The target is the Sublancin immunity protein SunI-like PH domain-containing protein, from Bacillaceae.

Target sequence: MFEVRVKHTGRTIKIRWQFFKVDIPAEDILDIYQDETYGGGPADAVRIGFPSATTDRIVMKTTKETYILFTTSPATILATLRK

Starting antibody Fv, numbered sequentially along each chain (H: heavy, L: light; unprefixed residues are the target's): VH: QVQLQQSGPGLVKPSGTLSLTCAVSGASLSSLVYLSWVRQSPGRGLEWIGGIYRGGNAYYSPSLKSRVTMSVDQPKNQFSLHLTSVTAADTAVYYCARQFFRSLYWGQGTLVTVSS VL: DIQLTQSPSSLSVSVGDRVTITCRASQAINKYLAWYQQKPGKAPKLLLYATSLLQSGVPSRFSGSGSGTDFTLTISSLQPEDFATYYCQHTRGIRFFGGGTKVEIK

The two are predicted to dock like this:
Amino acid sequence: MFEVRVKHTGRTIKIRWQFFKVDIPAEDILDIYQDETYGGGPADAVRIGFPSATTDRIVMKTTKETYILFTTSPATILATLRK
Amino acid sequence: QVQLQQSGPGLVKPSGTLSLTCAVSGASLSSLVYLSWVRQSPGRGLEWIGGIYRGGNAYYSPSLKSRVTMSVDQPKNQFSLHLTSVTAADTAVYYCARQFFRSLYWGQGTLVTVSS
Amino acid sequence: DIQLTQSPSSLSVSVGDRVTITCRASQAINKYLAWYQQKPGKAPKLLLYATSLLQSGVPSRFSGSGSGTDFTLTISSLQPEDFATYYCQHTRGIRFFGGGTKVEIK
Repeated sequence: MFEVRVKHTGRTIKIRWQFFKVDIPAEDILDIYQDETYGGGPADAVRIGFPSATTDRIVMKTTKETYILFTTSPATILATLRK
Repeated sequence: QVQLQQSGPGLVKPSGTLSLTCAVSGASLSSLVYLSWVRQSPGRGLEWIGGIYRGGNAYYSPSLKSRVTMSVDQPKNQFSLHLTSVTAADTAVYYCARQFFRSLYWGQGTLVTVSS
Repeated sequence: DIQLTQSPSSLSVSVGDRVTITCRASQAINKYLAWYQQKPGKAPKLLLYATSLLQSGVPSRFSGSGSGTDFTLTISSLQPEDFATYYCQHTRGIRFFGGGTKVEIK
């Protein structure tokens, strides 16, 4: 129930978690990758989801913000974006 | 493994239409995927022809815009280039490309010669 | 339309040299710039995207910097396999390449 949800509608990436909502135009995205190093992103990154001691993170760098998505299923989120 | 396989004629008569197809295996054509064509002749270096997102905007090089179209066949996982009214200046090696953010794959390249 | 001017057009260098290639855009392009390496008879290989982000499998001797209109590719210590032609490309909208920089053995 509290998993980070990611989908895309056309060329808009939609991130949802609890009351958090963000829509990101695909053209604003510089990079998306799974972070497996236990390191966090920049201190000022927007962190979404419950932090974990595992490497269950997706980093999404955009022209405005860096988002760090804490998820137990990073591969599922990446696969969703590939559809 | 993502692979791009190009197909199409290597010889086209002047004033004819250059038609190439790029078949993608190992990955789908998401609306977030950028599909493009690039060519290269000795006199021009790398030249971007155009690109398209599945179901989205197409962008074409201004110098080619009046003669070029691109299309996506999502059921076949393919995308195509058509260039009309060709001349000898269109003789080049043509490459297709698929980009999903940092992931970039190229076709093998196709030499297309415009000759009578 | 955004034109990219690469300089120099060619370089004669030795193994071990530090190489710097510049790319200047006619208008600000944010960080939307990629660098490619190309060897004769092969498709271009992506080195860097979003100005400074290193592609997987690319050696760390390659780095990129810049923003707005002025961008650089640096090879910190040239290796024999780095003799090639390098291109910058704007990566949004109209995606022109720069004219290329041929890096050749001295």

Every structure and every effect on binding here is a computational judgment of a modelled interface, not a measurement.

Problem: With the starting design as the template, what do H:S28A, H:S30I and H:S31L in CDR-H1 do alongside framework L:Y49F?

Solution: Predicted affinity decreases, and no reliable pose emerges. All four substitutions remove hydroxyls from hydrogen-bonding residues: the serines bonded to His8 and the backbone of Gly10, Arg82 and Lys83, and L:Tyr49 to Asp31. Losing them together may be too costly.

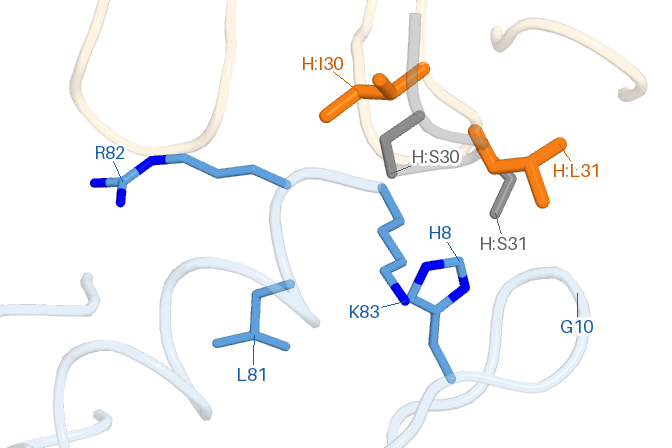
H:S31L and H:S30I near His8, Gly10, Arg82 and Lys83, with old side chains gray, new ones orange and target residues blue. Each close-up shows one of several predicted models, with close polar atoms joined by dashes; the discussion ignores those that don't recur across predictions.

Problem: How does H:S103D, in CDR-H3, fare alone?

Solution: Predicted affinity is essentially unchanged. Neither serine nor aspartate makes a lasting target contact here, so the added charge has no evident partner. The template stays.

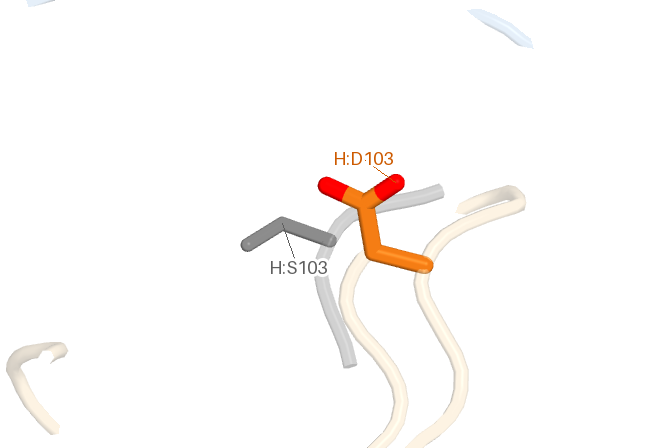
H:S103D, with no target residue close enough to draw.

Problem: What if H:S103D comes with H:S31P and, in CDR-L1, L:Y32K?

Solution: Predicted affinity increases, and this variant becomes the template. H:Pro31 trades serine's hydrogen bonds for packing against His8 and Gly10. L:Lys32 keeps tyrosine's Leu30 contact and Glu27 backbone bond, leaves Thr63, and adds a bond to the Ile29 backbone. Nearby, L:Asn30 and L:Lys31 pick up Thr63 and Leu30, though two backbone bonds vanish elsewhere. Since H:S103D was neutral alone, the proline, the lysine or both probably account for the gain.

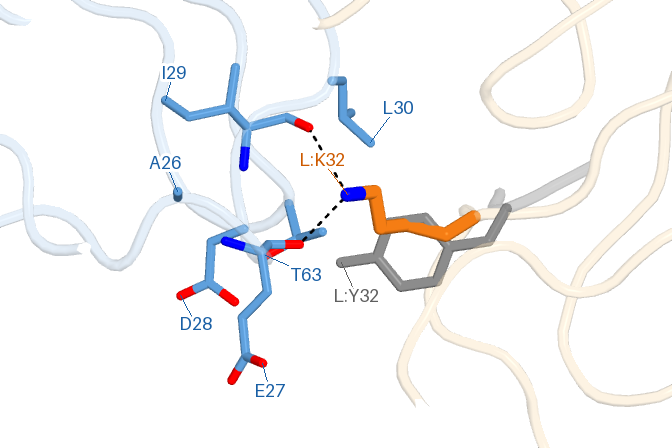
L:Y32K beside Glu27, Ile29, Leu30 and Thr63.

Problem: What follows from H:S30R, H:Y59E and H:R102K, one in each heavy-chain CDR?

Solution: The variant is predicted to bind worse. H:Arg30 still lies against Arg82 and Lys83 but lacks serine's bond to the Leu81 backbone. H:Glu59 brings negative charge near Glu27, and H:Lys102 only grazes Asp31, where arginine formed a salt bridge. Any of these could contribute.

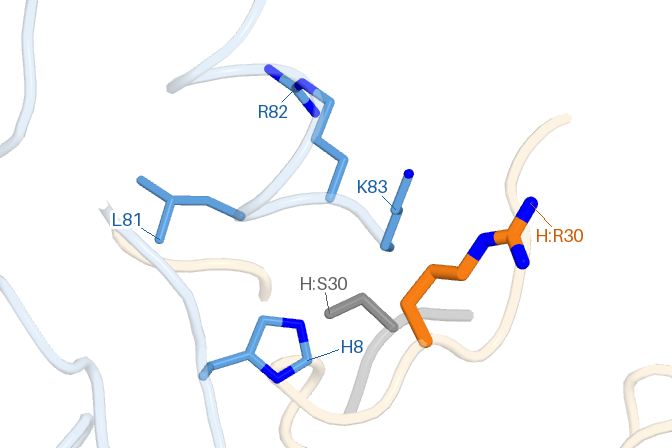
H:S30R near Leu81, Arg82 and Lys83.

Problem: How do H:R54T and H:Y59F in CDR-H2 combine with L:N30F and L:K31P in CDR-L1?

Solution: The predicted effect is strongly negative. The heavy-chain positions lose only glancing contacts, but L:Phe30 gives up Thr63 and L:Pro31 scarcely reaches Leu30. H:Ser30 also lets go of Leu81 and Arg82, suggesting that both ends of the interface loosen.

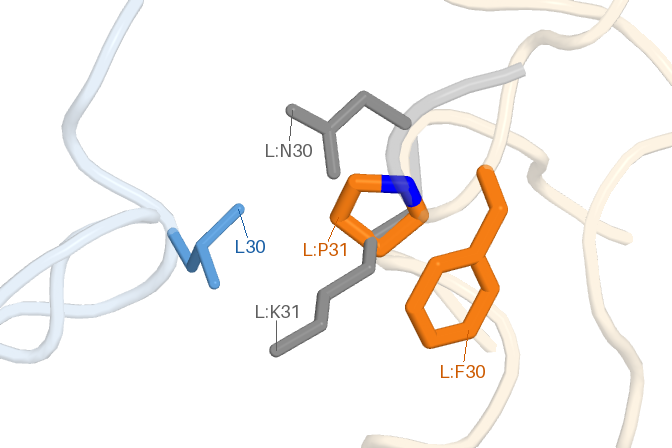
L:N30F and L:K31P near Leu30, with the old binder laid onto the new pose.

Problem: What does the single CDR-H1 substitution H:L32N do?

Solution: Predicted affinity drops sharply, leaving no dependable pose. H:Leu32 nestled among His8, Arg11, Ile13 and Leu81. Asparagine is similar in size but polar, so this patch appears to need a hydrophobic side chain.

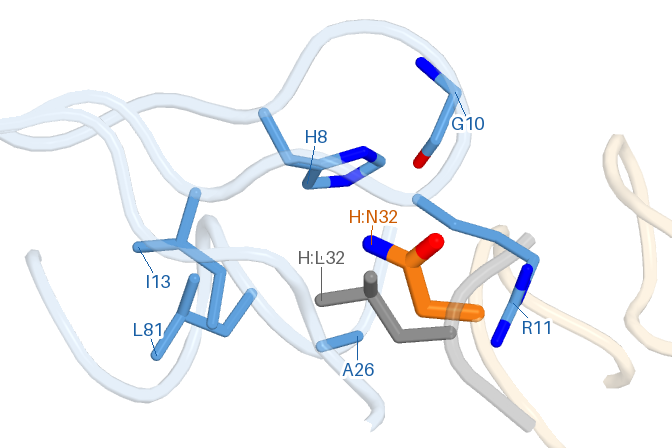
H:L32N among His8, Arg11, Ile13 and Leu81, with the variant laid onto the template's pose.

Problem: Where do H:S28I, H:S30I, H:Y53W and H:F101Y take the template?

Solution: Predicted affinity is much lower, and the binder cannot be placed with confidence. The isoleucines lack the hydroxyls of the serines that bonded to the Arg82 and Leu81 backbone. Tryptophan enlarges the ring against Arg11, and H:Tyr101 adds a hydroxyl where phenylalanine met nonpolar Ile29 and Ile32. No single cause can be separated out.

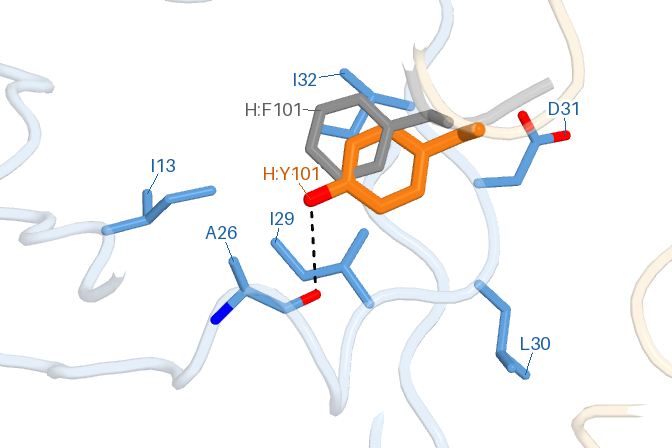
H:F101Y beside Ile13, Ile29 and Ile32.

Problem: What about H:N57Y, H:F100N, H:R102Y and L:K32S?

Solution: This variant is predicted to bind far worse, and its pose is unresolved. H:Asn57 hardly reached Arg11, but the other substitutions remove the ring against Leu81 and Arg82, the charge paired with Asp31, and the long side chain reaching Glu27, Ile29 and Leu30. Their combined loss probably explains the fall.

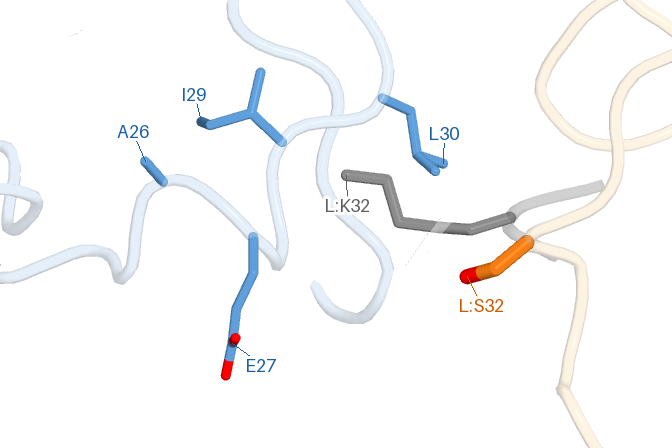
L:K32S near Glu27, Ile29 and Leu30, with the variant laid onto the template's pose.

Problem: Does L:N30S, in CDR-L1, make a difference?

Solution: The predicted effect is neutral, so the template stands. The shorter serine only brushes Thr63, against which asparagine rested, implying that this contact is worth little.

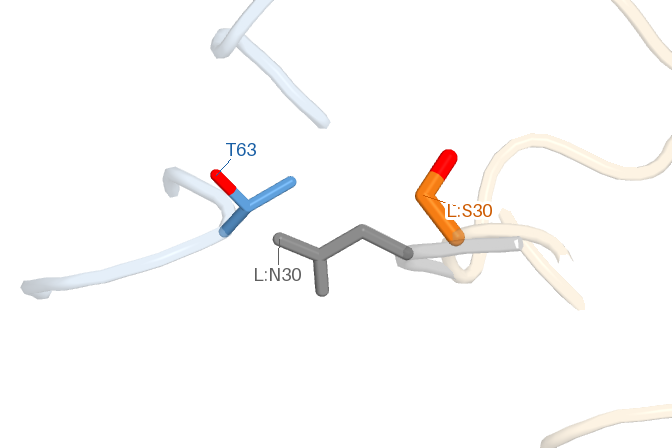
L:N30S next to Thr63.

Problem: What happens with H:Y53W, H:R54Y, H:F100Y and, in CDR-L2, L:L53A?

Solution: Predicted affinity decreases steeply, with no trustworthy pose. The substitutions enlarge the ring at Arg11, replace an arginine that skimmed Lys83, add a hydroxyl near Leu81 and trim the side chain against Asp31. H:Y53W now features in two large predicted losses, but never alone, so it is only a suspect.

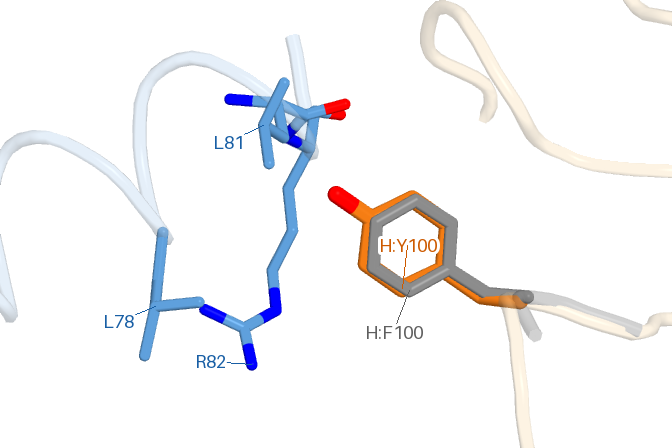
H:F100Y near Leu78, Leu81 and Arg82, with the variant laid onto the template's pose.

Problem: How does H:P31L compare with the template?

Solution: Its predicted affinity is lower. Leucine keeps His8 and makes a backbone-to-backbone bond with Lys83, but loses Gly10. H:Ser30 shifts its bond from Leu81 to Arg82, and H:Asp103 gains a salt bridge with Arg82. Proline's compact fit or its restraint of the loop may outweigh these new contacts.

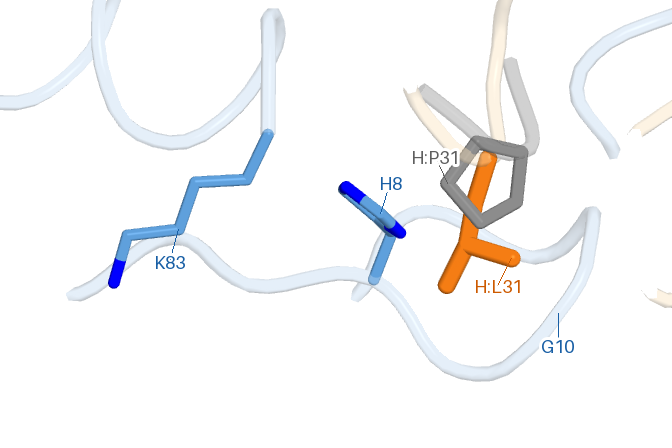
H:P31L beside His8, Gly10 and Lys83.

Problem: What comes of H:Y53R, H:R102Q and L:K31R?

Solution: The predicted effect is heavily negative, and the model settles on no pose. H:Arg53 puts positive charge where tyrosine leaned on Arg11, while neutral H:Gln102 cannot form a salt bridge with Asp31. Both seem likelier causes than the conservative change beside Leu30, though none is isolated.

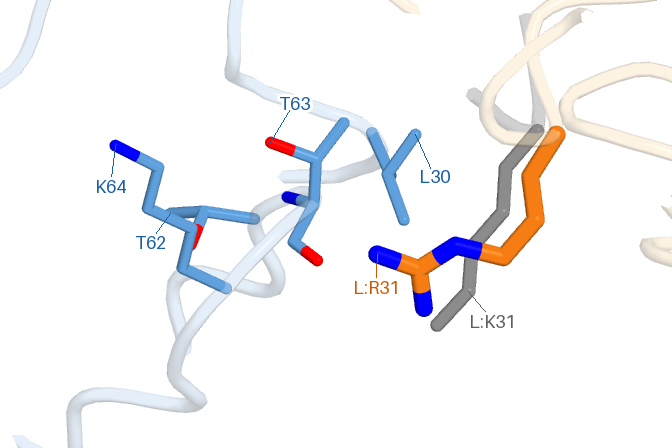
L:K31R near Leu30, Thr63 and Lys64, with the variant laid onto the template's pose.

Problem: What does L:G93L do in CDR-L3?

Solution: The variant is predicted to bind better and becomes the template. Glycine had no stable target contact, whereas leucine lies against Glu27. It plausibly covers the glutamate's nonpolar stem, extending the interface without costing an existing contact.

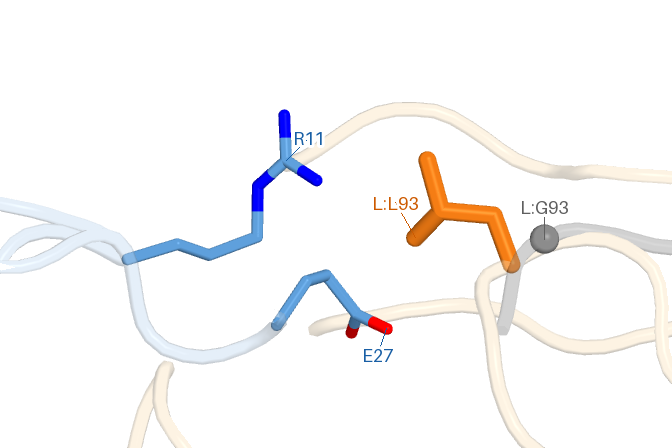
L:G93L with Arg11 and Glu27.

Problem: How does H:F100W, in CDR-H3, fare?

Solution: Predicted affinity holds about level, and the template keeps phenylalanine. Tryptophan preserves the packing against Leu81 and Arg82 and bonds to the Leu81 backbone, but H:Ser30 loses its own bond there. The exchange may simply cancel out.

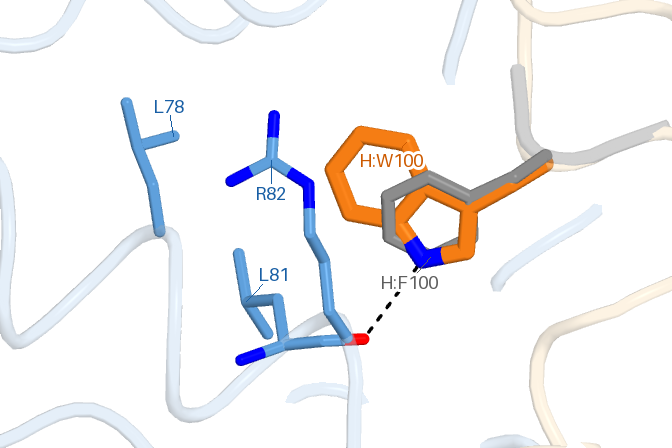
H:F100W beside Leu78, Leu81 and Arg82.

Problem: What results from H:P31I, H:F101L, L:L93I and L:R95S?

Solution: Predicted affinity is far lower, and the pose is uncertain. L:Arg95 had little contact with Glu27, but the other substitutions reshape side chains fitted to His8 and Gly10, to Ile29 and Ile32, and to Glu27. All three stay nonpolar, hinting that shape matters too.

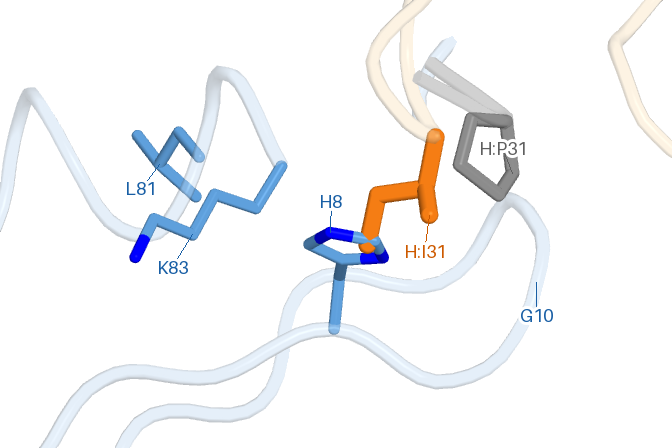
H:P31I near His8 and Gly10, with the variant laid onto the template's pose.

Problem: What is the effect of H:V33D, H:N57S, L:K32F and L:L53I?

Solution: Predicted affinity increases, making this the template. L:Phe32 exchanges lysine's backbone bonds for broad contact with Asp28, Ile29, Leu30 and Thr63, while L:Asn30 and L:Lys31 withdraw. L:Ile53 meets Asp31 as leucine did, and neither heavy-chain position steadily touches the target before or after. At Arg82, H:Asp103 gains a salt bridge, although H:Ser28 loses its backbone bond and H:Arg98 brings a like charge close. The ring and the bridge are plausible contributors, but neither is isolated.

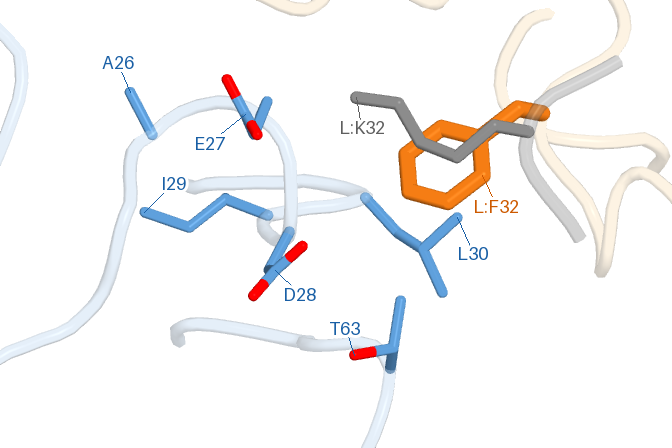
L:K32F against Asp28, Ile29, Leu30 and Thr63.

This variant is the best overall, predicted to bind far better than the start, with moderate confidence in its modelled interface. It carries H:S31P, H:V33D, H:N57S, H:S103D, L:Y32F, L:L53I and L:G93L.

Final sequence: VH: QVQLQQSGPGLVKPSGTLSLTCAVSGASLSPLDYLSWVRQSPGRGLEWIGGIYRGGSAYYSPSLKSRVTMSVDQPKNQFSLHLTSVTAADTAVYYCARQFFRDLYWGQGTLVTVSS VL: DIQLTQSPSSLSVSVGDRVTITCRASQAINKFLAWYQQKPGKAPKLLLYATSILQSGVPSRFSGSGSGTDFTLTISSLQPEDFATYYCQHTRLIRFFGGGTKVEIK

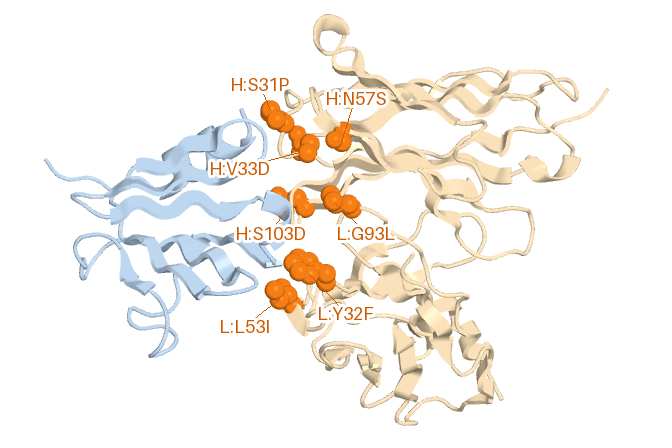
The final complex, target pale blue and binder pale orange, with side chains that differ from the start as orange spheres.

The predictions favor nonpolar packing supported by well-placed charges. Single substitutions give the clearest guidance: hydrophobic H:Leu32 among His8, Arg11, Ile13 and Leu81, proline over leucine at H:31, and leucine over glycine at L:93, against Glu27. At H:100, phenylalanine and tryptophan serve about equally against Leu81 and Arg82.

Combined variants more tentatively favor H:Phe101 against Ile29 and Ile32, H:Tyr53 against Arg11, L:Phe32 over Leu30, a small hydrogen-bonding H:Ser30, and H:Arg102 paired with Asp31. H:Asp103 can pair with Arg82, though it brings no predicted gain alone. Above all, the predictions argue against polar asparagine at H:32. They also discourage trading several hydrogen-bonding serines for nonpolar residues at once, or introducing like charges beside Arg11 or Glu27.